Substitutions in a minibinder against an Actinomycetota reductase

The target is a reductase from Actinomycetota: MAGGADRVADRERAGRVDGPQGDAQMAKLEIIVGSVRPGRVGLPVAQWIEQEARTHGGFEEIELVDLAEVDLPMADEPEHPRLRRYVHQHTKDWSAKIDEADAFIFVMPEYNYGYNAALKNAIDYLHHEWSYKPVGLVSYGGVSAGTRAAQMIKQVVTTVKMFPVPEAVQIPFVANFLTAERTIAPNEVMTGAAKTMLDELVRMTGALRSLRTGQD

The starting binder is: MTLEELAEEVAREFPDDTIAVEFAFFIKDLAEEAKENSGNPFKKRDLESQIARVMLQFRAFVKDDPELLEVLGKIVEILGEEGLDYAVEKFRAS

Predicted starting complex, target first:
């Protein structure tokens, strides 16, 4: 395919700016798959968002972080995460993984009017590692599209100084978008929402990153 | 006609289209909540934005069904009559 070299050159142009946009050139996005149960649709949804983010081009490094593979036990640190005095290797590894990111997308189901326990546990493990990083919320479910879960998580993430961007992706009746190959076939509303969310994530990453370097 | 009466009509006329029925009732519920929050303009506007987003998905789900597109048109008219103009504006601007 003859187009590949142009895309590499365009990455250099799209990511190379002076000022706040220059920070996005080195910025890392982590897409966290919140659900962990067998048969979860959250993995296909996260993989679709990963592809949208790569197509968007605003982040130079993108990593899908699957909580099912991270496999955190229920929070087992004896000291408050504010102190960063972790005793378990799984916590140190999780801390390092989250420290690497400049921005997040949380992909979450709505379970019982809220977001799922595995995602809450993953957030609760750490404190400073989340600070001054924007987060895009991708929720899914039935008719409500997981928006009650999204509303609930906003209280949590703001407490650890994350900044949920208002532009979100909300997927109603998510099973209708799942193909036989277990990929997501989005509609125009989903694709447009993803672009708008990513646009704002890039802008906010630049703004918040300067606060982190200034507050060190 | 109220959104509740329309949603009940959708349930009677399209009983096997559970997705359309659920959309119609969810829009009714959001509209009722928005009207109950007329004293909190930030919350009301947030609810109206949510109504618009739900309607966009409803339209996408029923795009090939003229009877259900007509239902969506009736929802738009009722929302305007009930003073939820921001929801109508957001939906039409999309």
């Amino acid at each position: 395919m003859a187009g590949g070299a142009d895309r590499v050159a365009d990455r250099e142009r799209a990511g190379r700016v002076d000022g706040p946009q220059g920070d996005a050139q080195m910025a890392k996005l982590e897409i966290i798959v919140g659900s962990v149960r067998p048969g979860r649709v959250g993995l296909p949804v996260a993989q679709w968002i990963e592809q949208e983010a790569r197509t968007h081009g605003g982040f130079e490094e993108i990593e899908l972080v699957d909580l099912a593979e991270v496999d955190l036990p229920m929070a087992d640190e004896p000291e408050h995460p504010r102190l960063r005095r972790y005793v378990h290797q799984h916590t140190k590894d999780w801390s390092a993984k989250i420290d690497e990111a400049d921005a997040f997308i949380f992909v979450m189901p709505e379970y019982n009017y809220g977001y799922n326990a595995a995602l809450k546990n993953a957030i609760d493990y750490l404190h400073h590692e989340w600070s001054y990083k924007p987060v895009g919320l991708v929720s899914y479910g039935g008719v409500s599209a997981g928006t009650r879960a999204a509303q609930m998580i906003k209280q949590v993430v703001t407490t650890v100084k994350m900044f949920p961007v208002p532009e979100a992706v909300q997927i109603p009746f998510v099973a209708n978008f799942l193909t036989a190959e277990r990929t997501i076939a989005p509609n125009e509303v989903m694709t447009g929402a993803a672009k708008t969310m990513l646009d704002e994530l890039v802008r906010m990453t630049g703004a918040l990153r300067s606060l982190r370097t200034g507050q060190d | 006609m109220t959104l509740e009466e329309l949603a009940e009509e959708v349930a009677r006329e399209f009983p096997d289209d559970t997705i359309a029925v659920e959309f119609a009732f969810f829009i009714k519920d959001l509209a009722e909540e928005a009207k109950e929050n007329s004293g909190n303009p930030f919350k009301k506007r947030d609810l109206e934005s949510q109504i618009a987003r739900v309607m966009l998905q409803f339209r996408a789900f029923v795009k090939d069904d003229p009877e259900l597109l007509e239902v969506l048109g009736k929802i738009v008219e009722i929302l305007g009559e009930e003073g939820l103009d921001y929801a109508v504006e957001k939906f039409r601007a999309s």

All structures and changes in binding described here come from computation, not experiment.

1. After Ile19Glu, the binder is predicted to hold the target far more loosely than the starting design, which serves as the template until a variant betters it. Ile19, on binder helix 2, rests against target Phe173, and with glutamate there the binder cannot be placed reliably. A carboxylate is probably a poor partner for that aromatic ring.

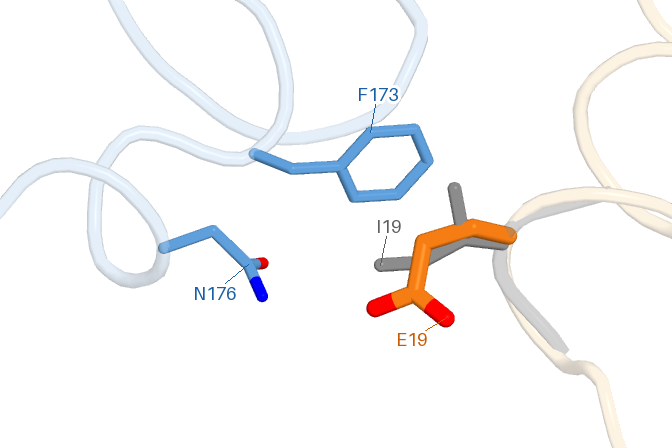
Ile19Glu overlaid on the template's pose, with the old side chain gray, the new one orange, and target Phe173 and Asn176 blue. Dashes in these pictures mark polar contacts in a single prediction; the description keeps to bonds found in a majority of the models.

2. When you put Phe26Trp/Arg53Ile/Ala60Lys/Phe61Lys into the binder, predicted affinity falls steeply. In the template, Phe26 lies against target Val143 and Ser144, while on helix 3 Arg53 hydrogen-bonds to target Gln170, Ala60 grazes Asn187 and Val189, and Phe61 meets Phe173, Asn176 and Phe177. No convincing complex forms, and the blame cannot be divided among the four substitutions.

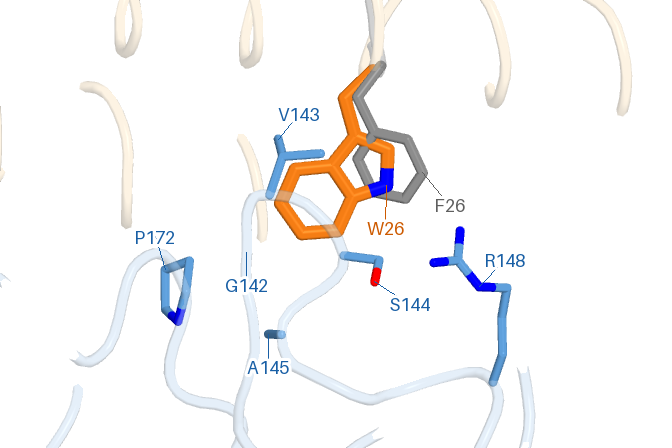
Phe26Trp overlaid on the template's pose, near target Val143, Ser144 and Arg148.

3. In this model, Glu22Gln/Phe26Glu/Gln57Phe/Asp85Tyr appears to leave the binder worse at binding. Binder residue 22 stays against target Val143 and Phe173, and Glu26 adds a salt bridge to target Arg148. On helix 3, Phe57 gives up the glutamine's hydrogen bond to target Asn187 but reaches Phe177 and Met190. Binder residue 85 makes no lasting contact. The new interactions apparently do not repay what is lost.

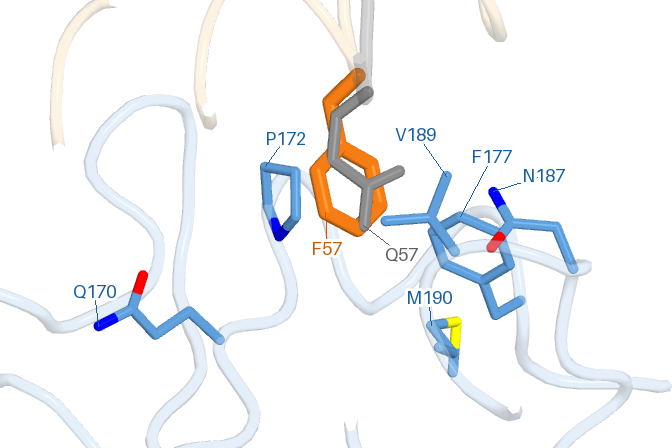
Gln57Phe among target Pro172, Phe177, Asn187, Val189 and Met190.

4. The Phe23Leu mutant shows greatly diminished binding in the prediction. Phe23 extends from helix 2 onto target Val143, Pro172 and Phe173, and the leucine variant finds no well-defined position on the target. Leucine is hydrophobic too, so this patch probably needs the size and flat face of the ring.

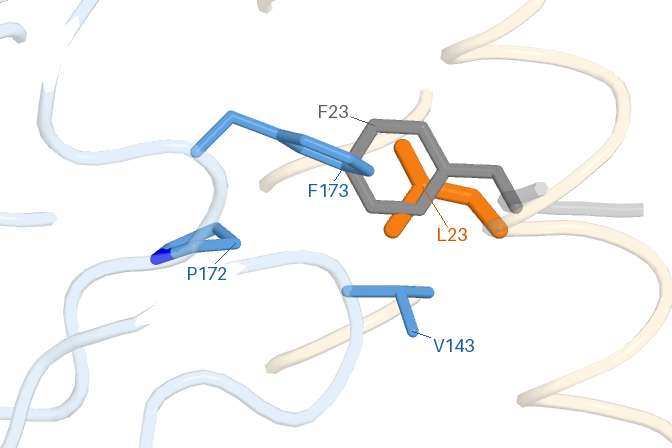
Phe23Leu beside target Val143, Pro172 and Phe173.

5. In terms of modelled binding, Glu22Gln/Phe23Ile/Phe26Ile/Arg53Asp makes the binder far inferior to the template. Both helix 2 rings around target Val143 go, along with the arginine that bonds to target Gln170, and the docking becomes uncertain. Losing Phe23 could be enough, judging from round 4, but nothing is isolated here.

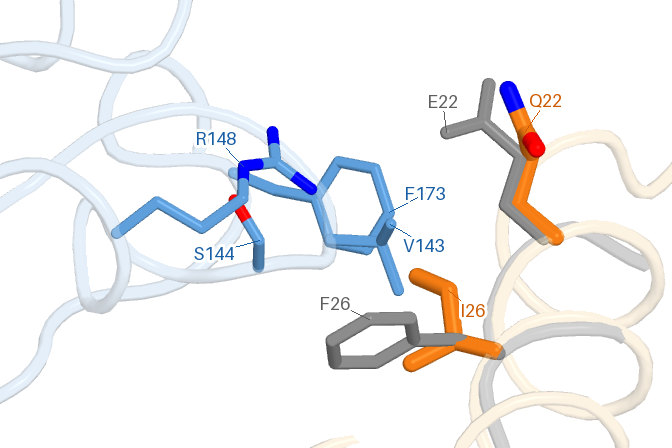
Glu22Gln and Phe26Ile overlaid on the template's pose, with target Val143, Ser144, Arg148 and Phe173.

6. After Glu22Phe, the binder is expected to grip the target more loosely than the template does. The phenylalanine touches target Val143 and Phe173 just as the glutamate does, so the contacts do not explain the loss. Hydrophobic neighbours are no guarantee that another ring will help.

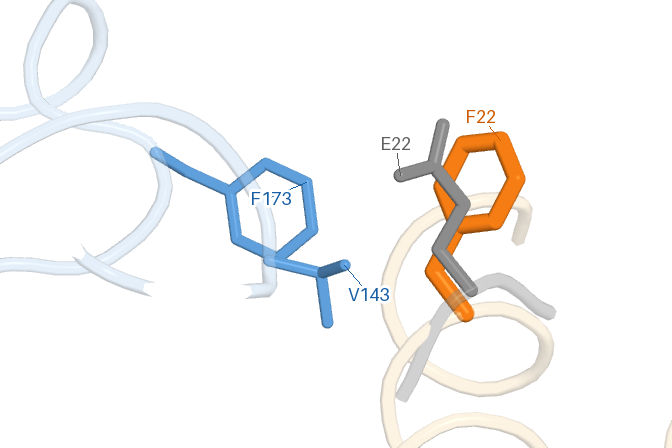
Glu22Phe next to target Val143 and Phe173.

7. Put Phe61Asn into the binder and computed affinity drops sharply. The ring of Phe61 sits against target Phe173, Asn176 and Phe177, and without it no dependable binding mode emerges. A short polar amide presumably cannot replace the packing against two target aromatics.

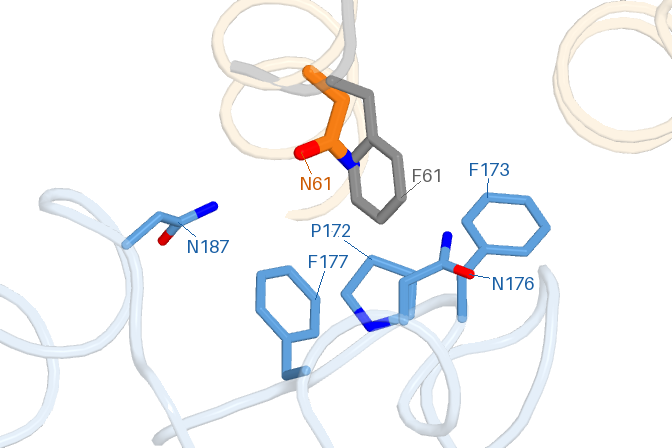
Phe61Asn with target Phe173, Asn176 and Phe177.

8. In this model, Phe26Tyr seems to leave the binder no better or worse at binding. Tyrosine covers target Val143 and Ser144 as phenylalanine does, suggesting that the ring does the work and the hydroxyl is tolerated. The template keeps Phe26.

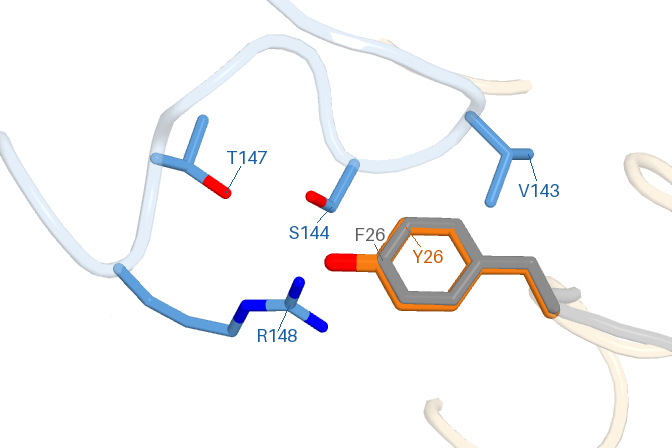
Phe26Tyr near target Val143, Ser144, Thr147 and Arg148.

9. For the Phe61Trp mutant, predicted binding is severely diminished. The fit against target Phe173, Asn176 and Phe177 gives way to an ill-defined complex. Aromatic character alone seems insufficient at this position, and the indole may simply be too large.

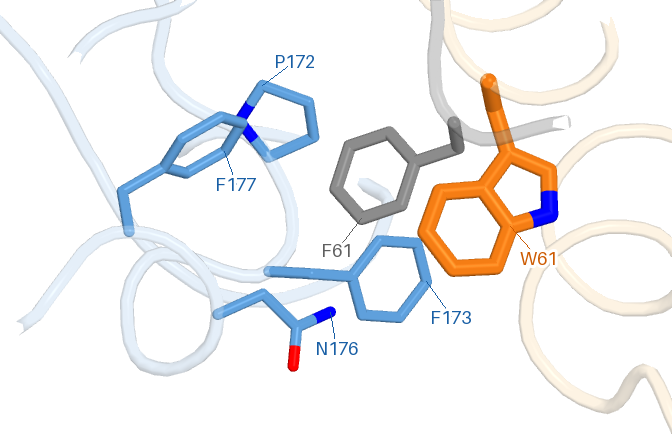
Phe61Trp beside target Pro172, Phe173, Asn176 and Phe177.

10. As far as computed binding goes, Ile19Lys/Phe26Glu/Gln57Met/Leu68Lys makes the binder inferior to the template. Lys19 still leans on target Phe173, perhaps through its methylenes, and also reaches Asn176. Glu26 stays on target Val143 and Ser144. Met57 keeps target Pro172 and Val189 without the hydrogen bond to Asn187, and binder residue 68 has no persistent contact. The net loss says little about any one substitution.

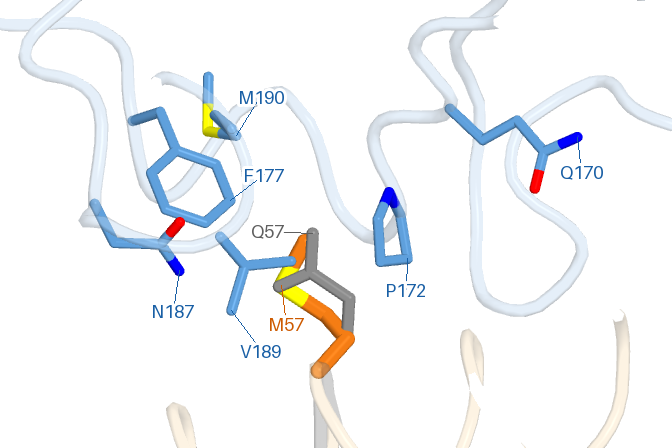
Gln57Met with target Pro172, Asn187 and Val189.

11. After Phe26Asn, the binder is predicted to hold on much more weakly than the template. With the ring gone from target Val143 and Ser144, it has no trustworthy placement. Asparagine is probably too small to cover this stretch of loop.

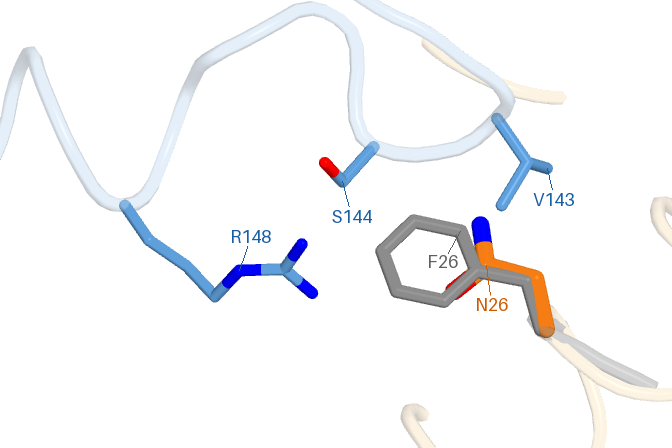
Phe26Asn overlaid on the template's pose, by target Val143, Ser144 and Arg148.

12. When you put Glu22Gln alone into the binder, predicted affinity rises. Glutamine keeps the contacts with target Val143 and Phe173, and binder Gln50 now packs against its hydrogen-bond partner, target Thr147. The likely benefit is removing a charge beside nonpolar side chains while keeping the shape, which phenylalanine in round 6 does not keep. This variant becomes the template.

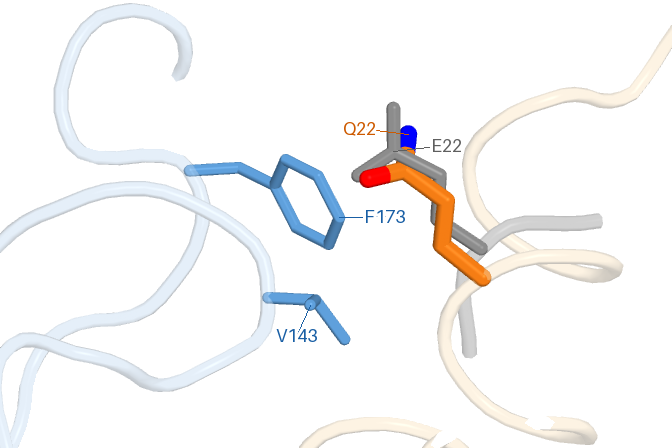
Glu22Gln against target Val143 and Phe173.

13. In this model, Gln22Glu/Asp46Glu/Ile51Val/Gln57Thr appears to leave the binder much worse at binding, with no clear docked arrangement. It undoes the previous gain and shortens Gln57, which spans target Pro172, Val189 and Asn187. In the template, Asp46 only brushes target Gln151 and Ile51 has no regular target partner, so positions 22 and 57 are the likelier causes.

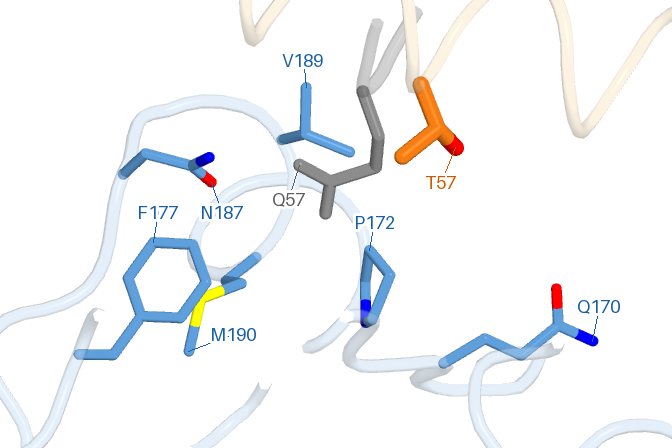
Gln57Thr among target Pro172, Asn187 and Val189.

14. The Phe23Val mutant has strongly diminished binding in the calculation. Valine still touches target Phe173 but no longer reaches Val143 or Pro172, and binder Gln50 loses its packing against target Thr147. As with leucine, a smaller aliphatic side chain seems unable to fill the ring's place.

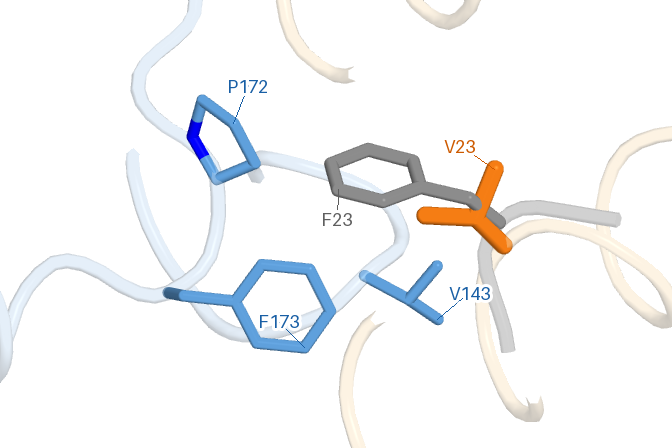
Phe23Val with target Val143, Pro172 and Phe173.

15. In terms of predicted binding, Phe61Gln leaves the binder far inferior to the template. Glutamine only skims target Pro172, Phe173, Asn176 and Phe177, and a new salt bridge from binder Asp46 to target Lys154 does not compensate. Together with asparagine and tryptophan, this points to a site closely matched to phenylalanine.

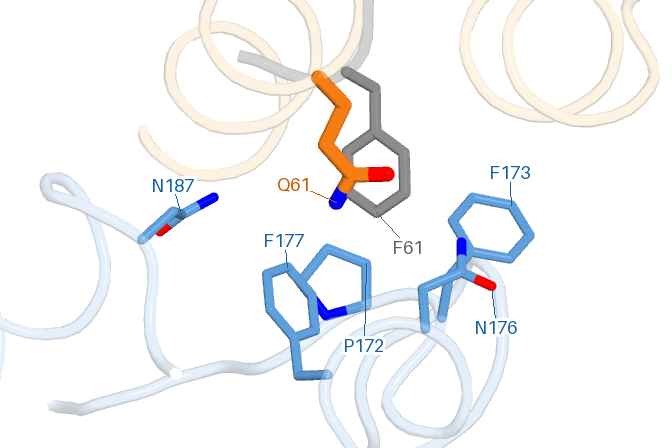
Phe61Gln near target Pro172, Phe173, Asn176 and Phe177.

16. After Phe26Leu, the modelled hold on the target is far looser than the template's. Leucine still meets target Val143 and Ser144, binder Leu30 reaches target Thr147, and binder Glu33 and Asp46 form salt bridges to target Arg148 and Lys154. However, binder Phe23 loses target Val143, and Gln50 loses its hydrogen bond to target Thr147. The ring at 26 may help seat its neighbours.

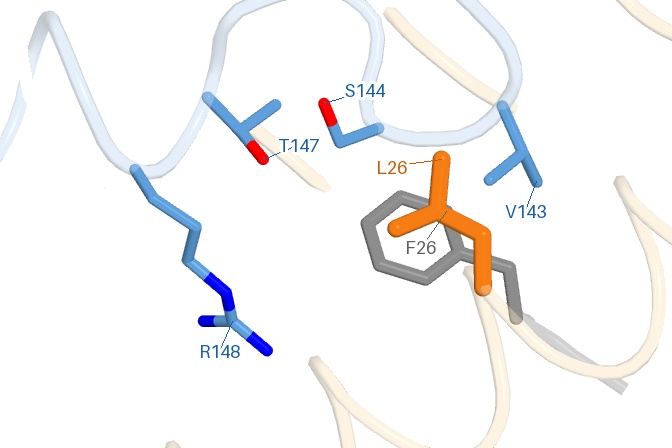
Phe26Leu beside target Val143, Ser144, Thr147 and Arg148.

17. Put Gln57Met into the binder by itself and computed affinity rises. Methionine gives up the hydrogen bond to target Asn187 but lies against that residue, keeps Pro172 and Val189, and adds Phe177 and Met190. A flexible nonpolar chain plausibly suits this largely hydrophobic site, a benefit presumably masked in round 10. Elsewhere, target Thr147 gains contact with binder Phe26 and loses its hydrogen bond to Gln50, and both salt bridges of round 16 appear. Met57 joins Gln22 in the template.

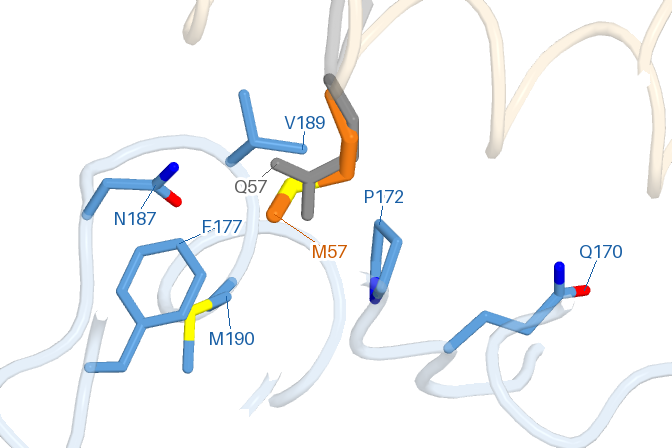
Gln57Met among target Pro172, Phe177, Asn187, Val189 and Met190.

18. In this model, Phe26Tyr/Arg53Tyr/Leu56Ala/Val62Phe appears to leave the binder better at binding. Tyr26 stays on target Val143 and Ser144 and hydrogen-bonds to Thr147. Where Arg53 bonds to target Gln170 and the Pro166 backbone, Tyr53 bonds to the Gln170 backbone and lies against Gln170 and Val189. Ala56 largely withdraws from target Val189, perhaps making room for that ring, and binder Ala60 settles against target Asn187. Binder residue 62 makes no sustained contact. Both salt bridges disappear, as does a hydrogen bond from binder Gln50 to target Gln151. No single substitution can take the credit, and all four are kept.

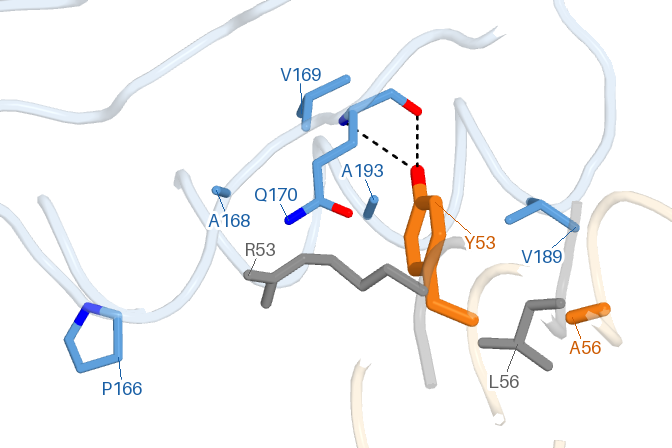
Arg53Tyr and Leu56Ala with target Pro166, Ala168, Gln170 and Val189.

The best design is that of round 18, which carries Glu22Gln/Phe26Tyr/Arg53Tyr/Leu56Ala/Gln57Met/Val62Phe and is predicted to bind far better than the start, through a confidently modelled interface: MTLEELAEEVAREFPDDTIAVQFAFYIKDLAEEAKENSGNPFKKRDLESQIAYVMAMFRAFFKDDPELLEVLGKIVEILGEEGLDYAVEKFRAS

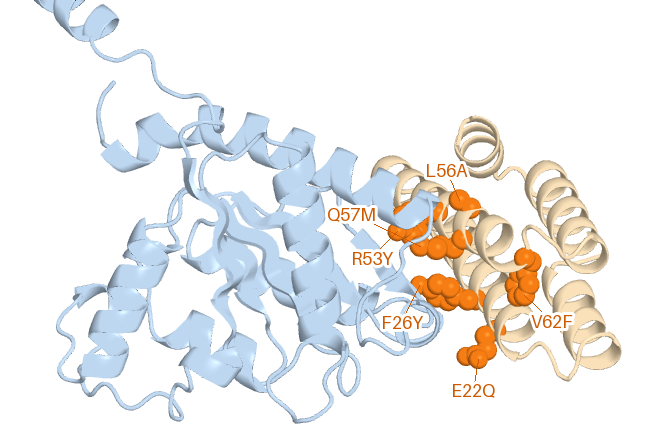
The final complex, with the target pale blue, the binder pale orange and side chains that differ from the start as orange spheres.

The predictions favor a binder whose helices 2 and 3 cover the nonpolar surface around target Val143, Pro172, Phe173, Phe177 and Val189. Phenylalanines at binder positions 23 and 61 appear to anchor it, since every replacement tried at either comes with a large predicted loss. Position 26 does best with phenylalanine or tyrosine, 19 with its isoleucine, 22 with neutral glutamine and 57 with methionine. Tyr53 with a small residue at 56 is favored as part of a combination, and in the final model binder Tyr26 and Gln50 hydrogen-bond to target Thr147, and Tyr53 to the target's Gln170 backbone.

The predictions argue against acidic side chains beside target Phe173, smaller replacements for the rings at 23, 26 and 61, tryptophan at 61 and phenylalanine at 22. Salt bridges to target Arg148 and Lys154 turn up in both better and worse variants, and do not appear to make up for lost nonpolar packing.